Side-chain replacements in a minibinder against an archaeal pseudouridine synthase

The binder covers a surface of strands and loops on pseudouridine synthase from a Candidatus Bathyarchaeota archaeon, where basic side chains lie among aromatic and aliphatic patches. The binder is an 84-residue helical protein that makes contact mainly through its third helix, with help from its first. All structures and effects on binding here are estimates from a prediction model, not measured results.

Target sequence: MIITDIQKIRSIANYQFGKGAGAILFDNNVKLVKSPATGRIRYIYDGLGNLIASIRSYDGLLALALEGGRRLLKSFPPLKLRVVVNDVAREYILRGNDVFSKFVVNADEYIRPGQEVIVIDKIDNLLAVGKSILAGYEMKYFKSGIAVKVRHHQESNLKS

Starting binder sequence: QERELSEASEFARRQRELIRQFFAENPEEFAEYLRRMRAARRELARAAGNDPDGAYQARRQILYLKFDFQDKLDEFDDRLFARQ

Folding the sequences together gives this model.
């Protein structure tokens, strides 16, 4: 049986994020960019040139970009894979800071350390994607340290 | 299953090679990572058995440093990719 590149990346996503995540992340219009050195898939873009995710060469797992986070946010049940922050955190995250534990108001309790997660505000706006430092069930209770190491964050819409 | 084990071995080899290349080009940054990791592991060893809060915070710092270094490797891999 021949497994297509799209089937392959969907399988990684299903393993990493749960059943159905591959179809949510990667439709048939995605563009794949391969490493010339290894021939392995490195970057996955949508049809408009937005990065959805990359495949980490050191473990073969997906690192989410903002468009990937947006797609999961749109389709995943409430709270799944999410870390919810207060309004104070929003401004720090938009400037590129990590998510401090003291700013977390809710989280998916099943998040495990090292997992790719979606950082949102209280009204479900995507702020960032990154790796969890804490387990989800720990996030609301700890007042010090970093809960999520941010990799990509939304741009500020300050008027400016 | 055999395919999964072969793929895991291949990723481990890739990680080792990427770290070697990172060290060759970024020796000061790698030394700083090692210094911070060593300090965090010493704190864990000090706190183990008699300071549960200290041990917990040291484990969190070790995880943070590990994930931060992985992000640096990924960014470095982006730079290697751009050279091709």
């Amino acid at each position: 049986m021949i497994i297509t590149d799209i089937q392959k990346i969907r399988s990684i996503a299903n393993y990493q994020f749960g059943k159905g995540a591959g179809a949510i992340l990667f439709d048939n219009n995605v563009k794949l960019v391969k490493s010339p050195a290894t021939g392995r898939i490195r970057y996955i873009y949508d049809g408009l040139g937005n990065l959805i995710a990359s495949i980490r060469s050191y473990d073969g797992l997906l690192a989410l970009a903002l468009e990937g986070g947006r797609r999961l946010l749109k389709s995943f049940p409430p709270l799944k894979l999410r870390v919810v922050v207060n309004d104070v955190a929003r401004e720090y995250i938009l400037r590129g800071n990590d998510v401090f534990s003291k700013f977390v108001v809710n989280a998916d309790e099943y998040i495990r350390p090292g997992q790719e997660v979606i950082v949102i505000d209280k009204i479900d706006n995507l702020l960032a994607v990154g790796k969890s430092i804490l387990a989800g069930y720990e996030m609301k209770y700890f007042k010090s340290g970093i809960a999520v190491k941010v990799r990509h964050h939304q741009e500020s819409n300050l008027k400016s | 299953q055999e395919r999964e084990l072969s793929e895991a071995s291949e990723f481990a080899r890739r990680q080792r090679e990427l770290i070697r290349q990172f060290f060759a080009e970024n020796p000061e940054e790698f030394a700083e990572y090692l210094r911070r990791m060593r300090a965090a592991r010493r704190e864990l060893a000090r706190a183990a058995g008699n300071d549960p809060d200290g041990a917990y915070q040291a484990r969190r710092q070790i995880l943070y440093l590990k994930f931060d270094f992985q992000d640096k490797l990924d960014e470095f891999d982006d730079r290697l990719f751009a050279r091709q």

One end of the site holds target Arg40, Arg42 and Tyr58, the middle holds Lys131, Ile133 and Lys149, and the other end holds Leu134 and Phe142. Replacements are always in the binder. Each candidate is compared with the parent sequence, meaning the best design so far.

The first candidate is Arg14→Phe/Gln70→Tyr. Arg14 lies against target Arg40, placing like charges together, while Gln70 touches target Tyr58 and hydrogen-bonds to Lys131. Engineered into the parent sequence, the pair is predicted to preserve binding, and it is not kept. Phe14 rests on target Thr38, Arg40 and Ser57, and Tyr70 retains Tyr58 but loses the hydrogen bond. Relief of charge repulsion may be offset by that loss.

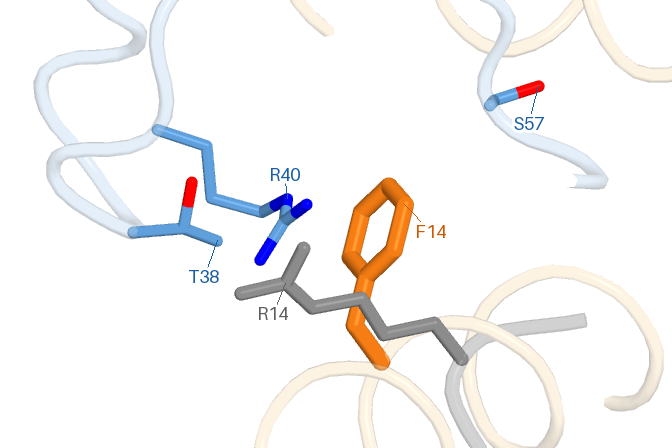
Arg14→Phe near target Thr38, Arg40 and Ser57, with the old side chain in gray, the new one in orange and target residues in blue. Only one of the repeated predictions is pictured each time, with dashes for its possible hydrogen bonds; a bond that most other predictions lack is treated as absent in the text.

Arg14→Phe/Phe81→Met combines the same replacement beside target Arg40 with one at Phe81, which contacts target Val33, Ser35, Pro36, Arg42 and Tyr43. This form of the binder is predicted to grip the target more tightly, and it becomes the parent sequence. Phe14 settles as before, and Met81 lies on target Ser35, Pro36 and Arg42. Removing the repulsion while keeping Gln70 may help, as may a flexible methionine against the loop, but neither replacement is tested alone.

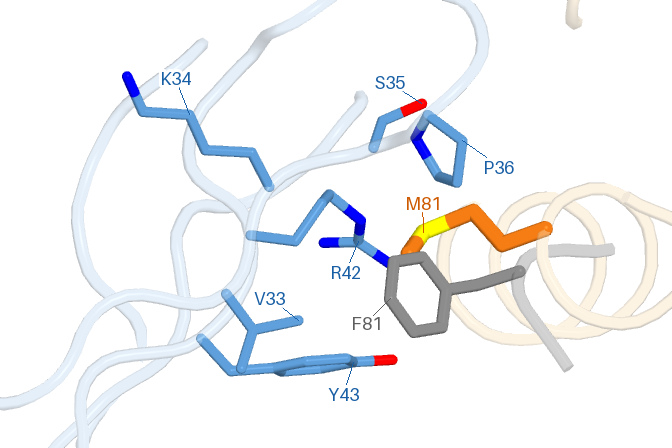
Phe81→Met beside target Val33, Ser35, Pro36, Arg42 and Tyr43.

In Asp74→Pro/Asp78→Leu, two acids of the third helix change. Asp74 touches target Arg56 and hydrogen-bonds to Ser57, while Asp78 forms a salt bridge with target Arg42 and a hydrogen bond with Tyr43. The predicted binding outlook is strongly negative, so the parent sequence stands. Both new residues contact target Tyr43, but the salt bridge and the Ser57 bonds are gone, and the first helix loses contacts with Tyr58. Nonpolar groups probably suit this polar patch poorly, and proline may also distort the helix.

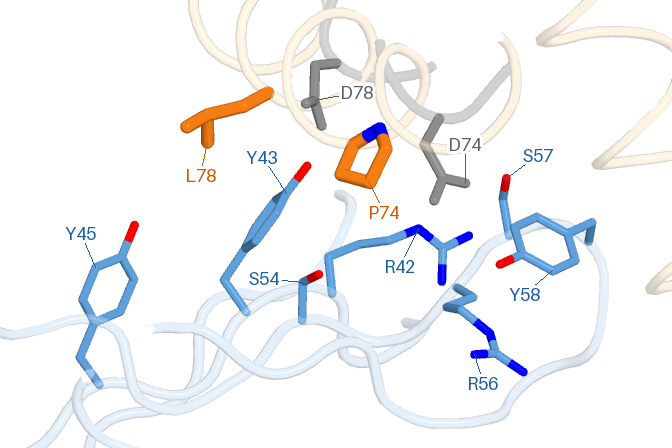
Asp74→Pro/Asp78→Leu with target Arg42, Tyr43, Arg56, Ser57 and Tyr58.

Next comes Leu63→Phe/Met81→Lys. Leu63 only grazes target Pro113 and Ile133, and Met81 sits against target Ser35, Pro36 and Arg42. The model estimates that the pair greatly diminishes binding, and it is dropped. Phe63 reaches target Pro113, Lys81 keeps only Pro36, and binder Tyr64 loses its hydrogen bond to target Asp98. A positive charge near target Arg42 is a plausible liability, though the bulkier ring at position 63 could also contribute.

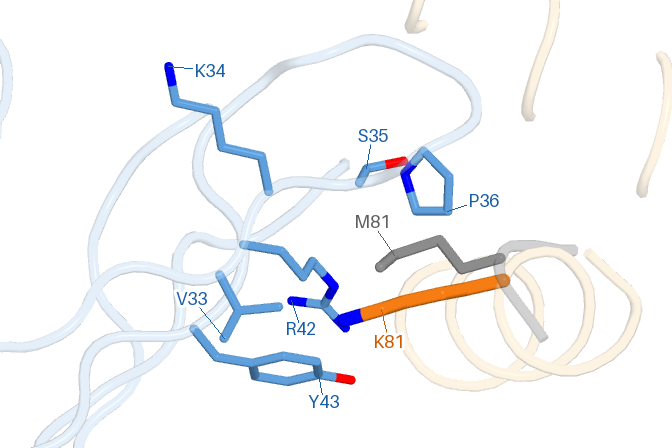
Met81→Lys near target Ser35, Pro36 and Arg42.

Tyr64→Ser/Gln84→Met alters the middle and the tail of the binder. Tyr64 hydrogen-bonds to target Asp98 and lies across Ile133, Ile146 and Lys149, whereas Gln84 just brushes target Pro36 and Ala37. In this variant, the modelled interaction is weakened, and the parent sequence stays. Met84 gains packing on Pro36 and Ala37, but Ser64 makes no lasting contact. Extra packing at the tail apparently cannot make up for so short a side chain in the center.

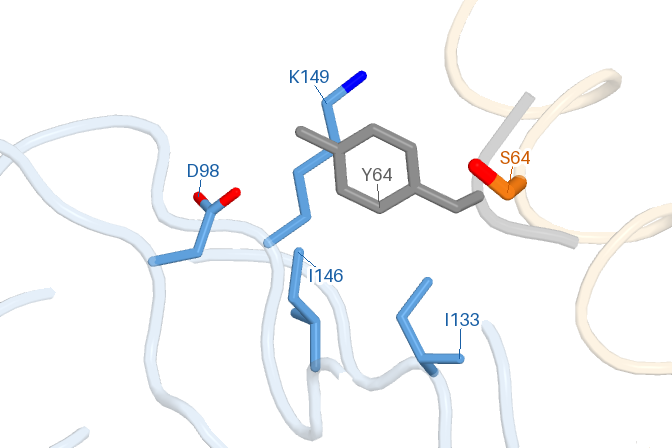
Tyr64→Ser with target Asp98, Ile133, Ile146 and Lys149.

Gln15→Tyr/Tyr64→His changes the same central tyrosine along with Gln15, which touches target Tyr58 and hydrogen-bonds to its backbone. Built into the parent sequence, these replacements are expected to leave binding about the same, and they are not adopted. Tyr15 rests on Tyr58 without the hydrogen bond, and His64 has no stable partner. The contacts do not readily explain this tolerance, although Tyr15 packing or a new salt bridge from binder Asp74 to target Arg42 might compensate.

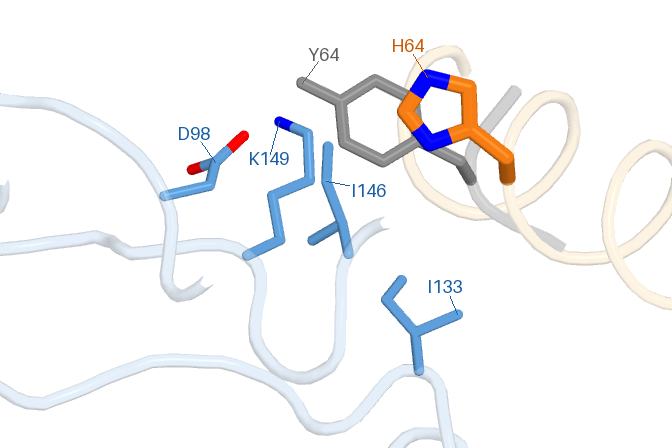
Tyr64→His with target Asp98, Ile133, Ile146 and Lys149.

Arg60→Ile/Asp71→Gln removes two charges. Arg60 lies along target Ile133, Leu134 and Gly145, and hydrogen-bonds to Ser101 and the backbone of Ser144 and Ile146. Asp71 forms salt bridges with target Lys131 and Lys149. This form is predicted to grip the target less tightly and is set aside. Ile60 retains packing on Ile133 and Leu134 but cannot bond to the backbone through its side chain, and Gln71 offers only a neutral hydrogen bond to Lys149. Either loss of polar pairing could account for the decline.

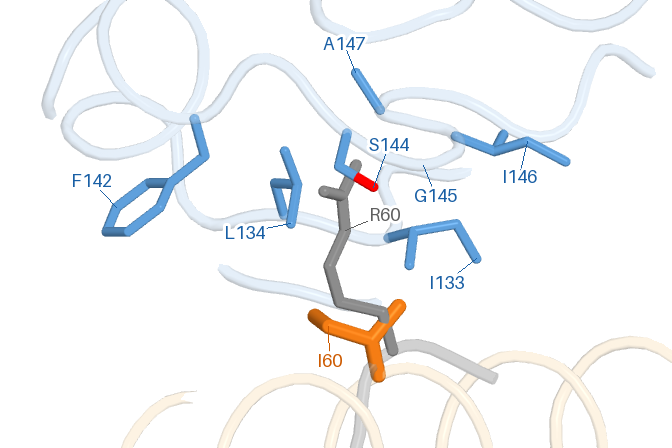
Arg60→Ile among target Ile133, Leu134, Ser144, Gly145 and Ile146.

Gln15→Glu/Tyr64→Phe revisits the residues that hydrogen-bond to the target Tyr58 backbone and to Asp98, respectively. The computed binding outlook is negative, and the parent sequence is unchanged. Both new side chains keep the old packing, and both hydrogen bonds disappear. Glutamate lacks the amide donor of glutamine and brings negative charge near target Asp59. Since the Gln15→Tyr/Tyr64→His candidate tolerates losing the same bonds, that charge may matter more than the bonds do.

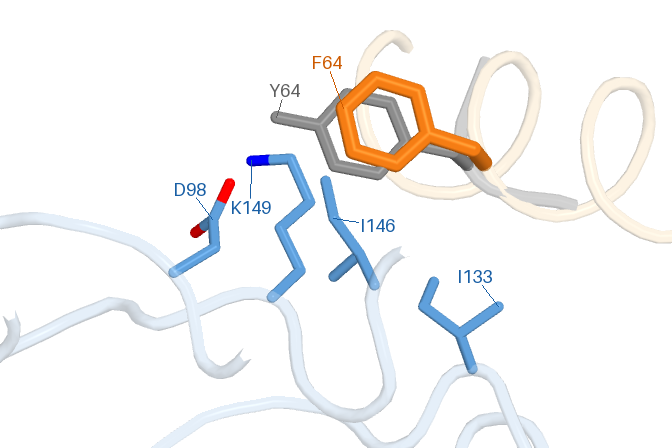
Tyr64→Phe with target Asp98, Ile133, Ile146 and Lys149.

Gln15→Glu/Leu63→Val again replaces the glutamine at target Tyr58, now together with the leucine that skims target Pro113 and Ile133. The model estimates diminished binding, so neither is carried forward. Glu15 again lacks the backbone bond, and Val63 makes only faint contact with Ile133. The repeat casts suspicion on glutamate here, though valine, which is shorter than leucine and less favorable in a helix, may share the cost.

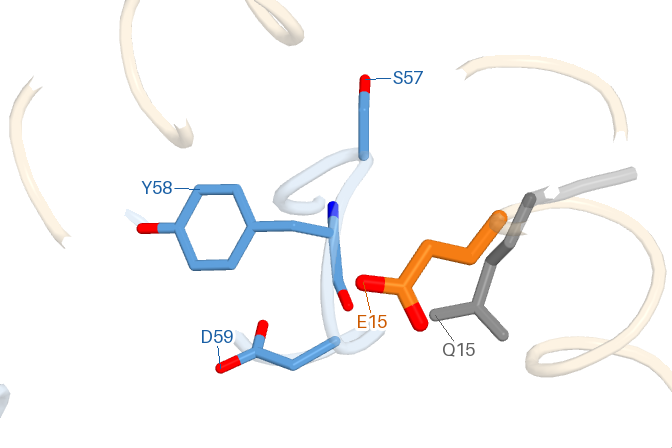
Gln15→Glu beside target Ser57, Tyr58 and Asp59.

Tyr56→Ile/Arg60→Gln changes neighboring turns of the third helix. Tyr56 lies on target Leu134 and Phe142, and Arg60 bonds to target Ser101 and the backbone of Ser144 and Ile146. In this variant, the predicted interaction is greatly strengthened, and it becomes the parent sequence. Ile56 contacts Phe142. Gln60 gives up Ser101 but keeps the backbone bonds, unlike the earlier isoleucine, and packs against Ile133, Leu134 and Phe142. Binder Asp53 and Gln57 now reach Phe142 too, although Asp71 loses its salt bridge to target Lys131. The smaller side chains probably let the helix nestle around Phe142, with the credit belonging to the pair.

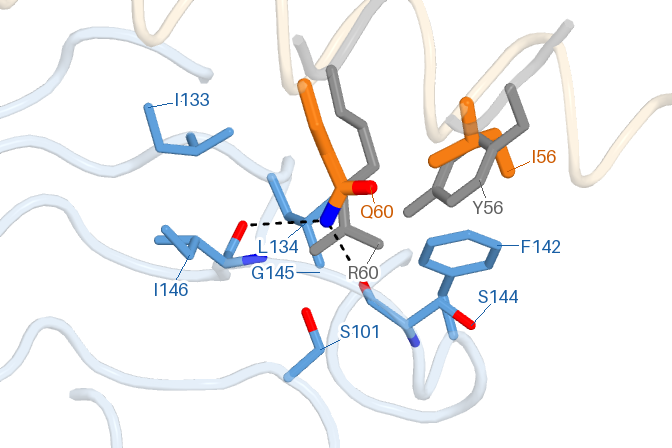
Tyr56→Ile/Arg60→Gln with target Ser101, Leu134, Phe142, Ser144 and Ile146.

The following candidate is Lys66→Met/Asp77→Glu. Lys66 hardly meets target Tyr58, while Asp77 forms a salt bridge with target Arg42 and a hydrogen bond with Ser57. Introduced into the parent sequence, the pair is predicted to preserve binding and is not retained. Met66 makes no steady contact. The longer Glu77 pairs with both Arg40 and Arg42 but leaves Ser57, which looks like an even trade.

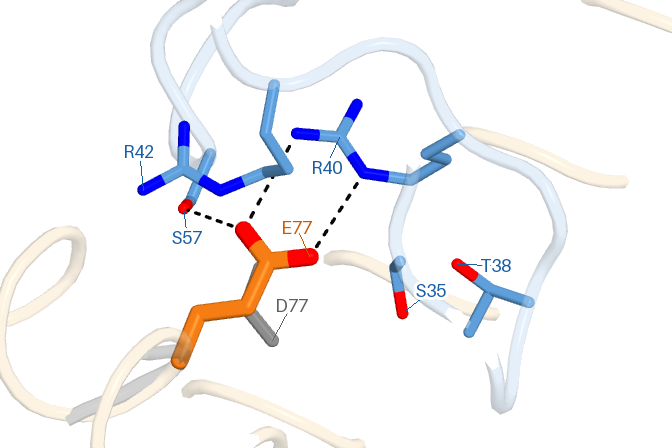
Asp77→Glu near target Arg40, Arg42 and Ser57.

Phe14→Met/Ile19→Ala trims the first helix, where Phe14 covers target Thr38, Arg40 and Ser57, and Ile19 touches target Tyr58. This form is expected to grip the target less tightly and is discarded. Met14 holds only Arg40, and Ala19 falls out of contact. Reduced packing is the likely cause, and it suggests that position 14 may contribute shape as well as the absence of a positive charge.

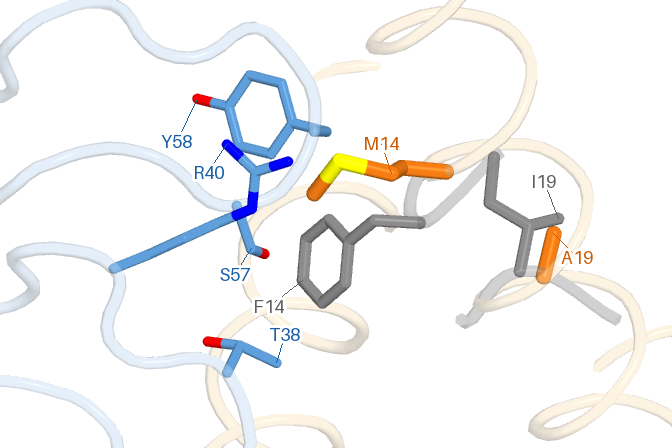
Phe14→Met/Ile19→Ala with target Thr38, Arg40, Ser57 and Tyr58.

In Leu63→Val/Asp77→Glu, the old leucine rests on target Ile133 and the old aspartate engages target Arg42 and Ser57. The predicted binding outlook is negative, and the parent sequence remains. Val63 still touches Ile133, and Glu77 again bridges Arg40 and Arg42, but binder Asp53 loses target Phe142. Because Glu77 is tolerated alongside Met66, valine is the likelier cause.

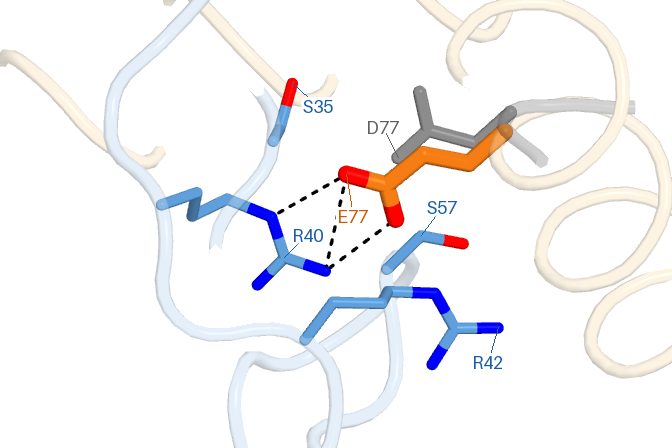
Asp77→Glu with target Ser35, Arg40, Arg42 and Ser57.

Ile56→Val/Leu63→Val shortens the residues lying on target Phe142 and Ile133, respectively. The model estimates that this diminishes binding, so it is not kept. Each valine retains its partner, but binder Asp53 again leaves Phe142, and some contacts are gained in the middle of the site. The contacts alone do not settle the cause. Every candidate with Val63 fares worse, which may reflect poorer helix stability or a subtle change in seating.

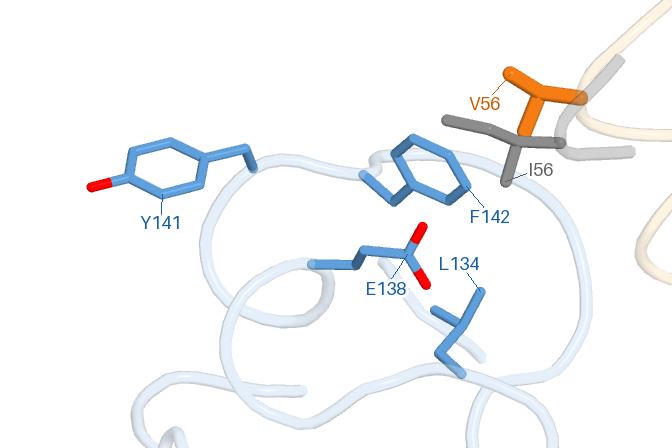
Ile56→Val near target Leu134, Glu138, Tyr141 and Phe142.

Asp53→Val/Gln57→Glu replaces two residues touching target Phe142, of which Gln57 also hydrogen-bonds to target Ser144. In this variant, the modelled interaction is preserved, and the parent sequence is retained. Val53 and Glu57 reproduce the old contacts, suggesting that this edge of the interface accepts some variation in charge.

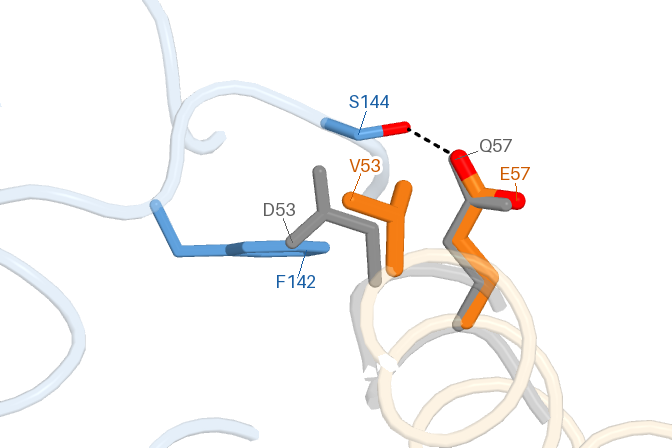
Asp53→Val/Gln57→Glu beside target Phe142 and Ser144.

The best design overall carries Arg14→Phe/Tyr56→Ile/Arg60→Gln/Phe81→Met. It is predicted to bind far better than the starting design, and its interface is modelled with confidence.

Final binder sequence: QERELSEASEFARFQRELIRQFFAENPEEFAEYLRRMRAARRELARAAGNDPDGAIQARQQILYLKFDFQDKLDEFDDRLMARQ

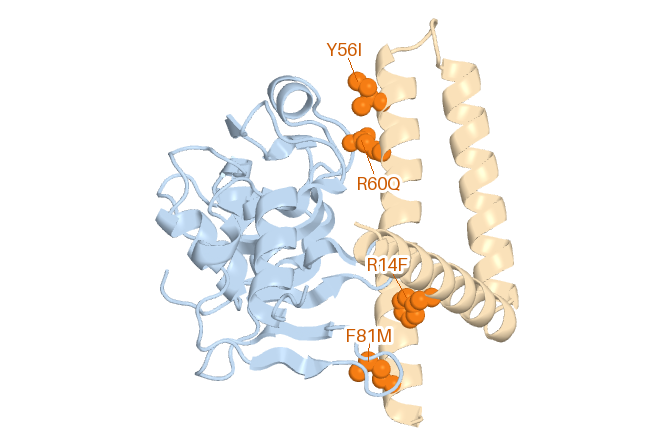
The whole final complex, with the target in pale blue, the binder in pale orange and side chains that differ from the start as orange spheres.

The predictions favor a binder that fits closely around target Phe142, with isoleucine at binder position 56 paired with glutamine at 60, whose amide can bond to the target backbone. In the center, they favor keeping Leu63 by target Ile133, with binder Tyr64 and Phe67 providing packing and Asp68 and Asp71 facing target Lys149, although histidine at 64 is tolerated in one pairing. Around target Arg40, Arg42 and Ser57, they favor phenylalanine at 14, methionine at 81, aspartates at 74 and 78, and either acid at 77. Binder Phe11, Gln15, Ile19 and Gln70 surround target Tyr58.

With the caution that all replacements come in pairs, the predictions argue against positive charge beside the target arginines, glutamate at 15, valine or phenylalanine at 63, serine at 64, and trimming the packing at 14 and 19. They also disfavor proline within the contacting helix and nonpolar replacements for the polar contacts at 60, 74 and 78.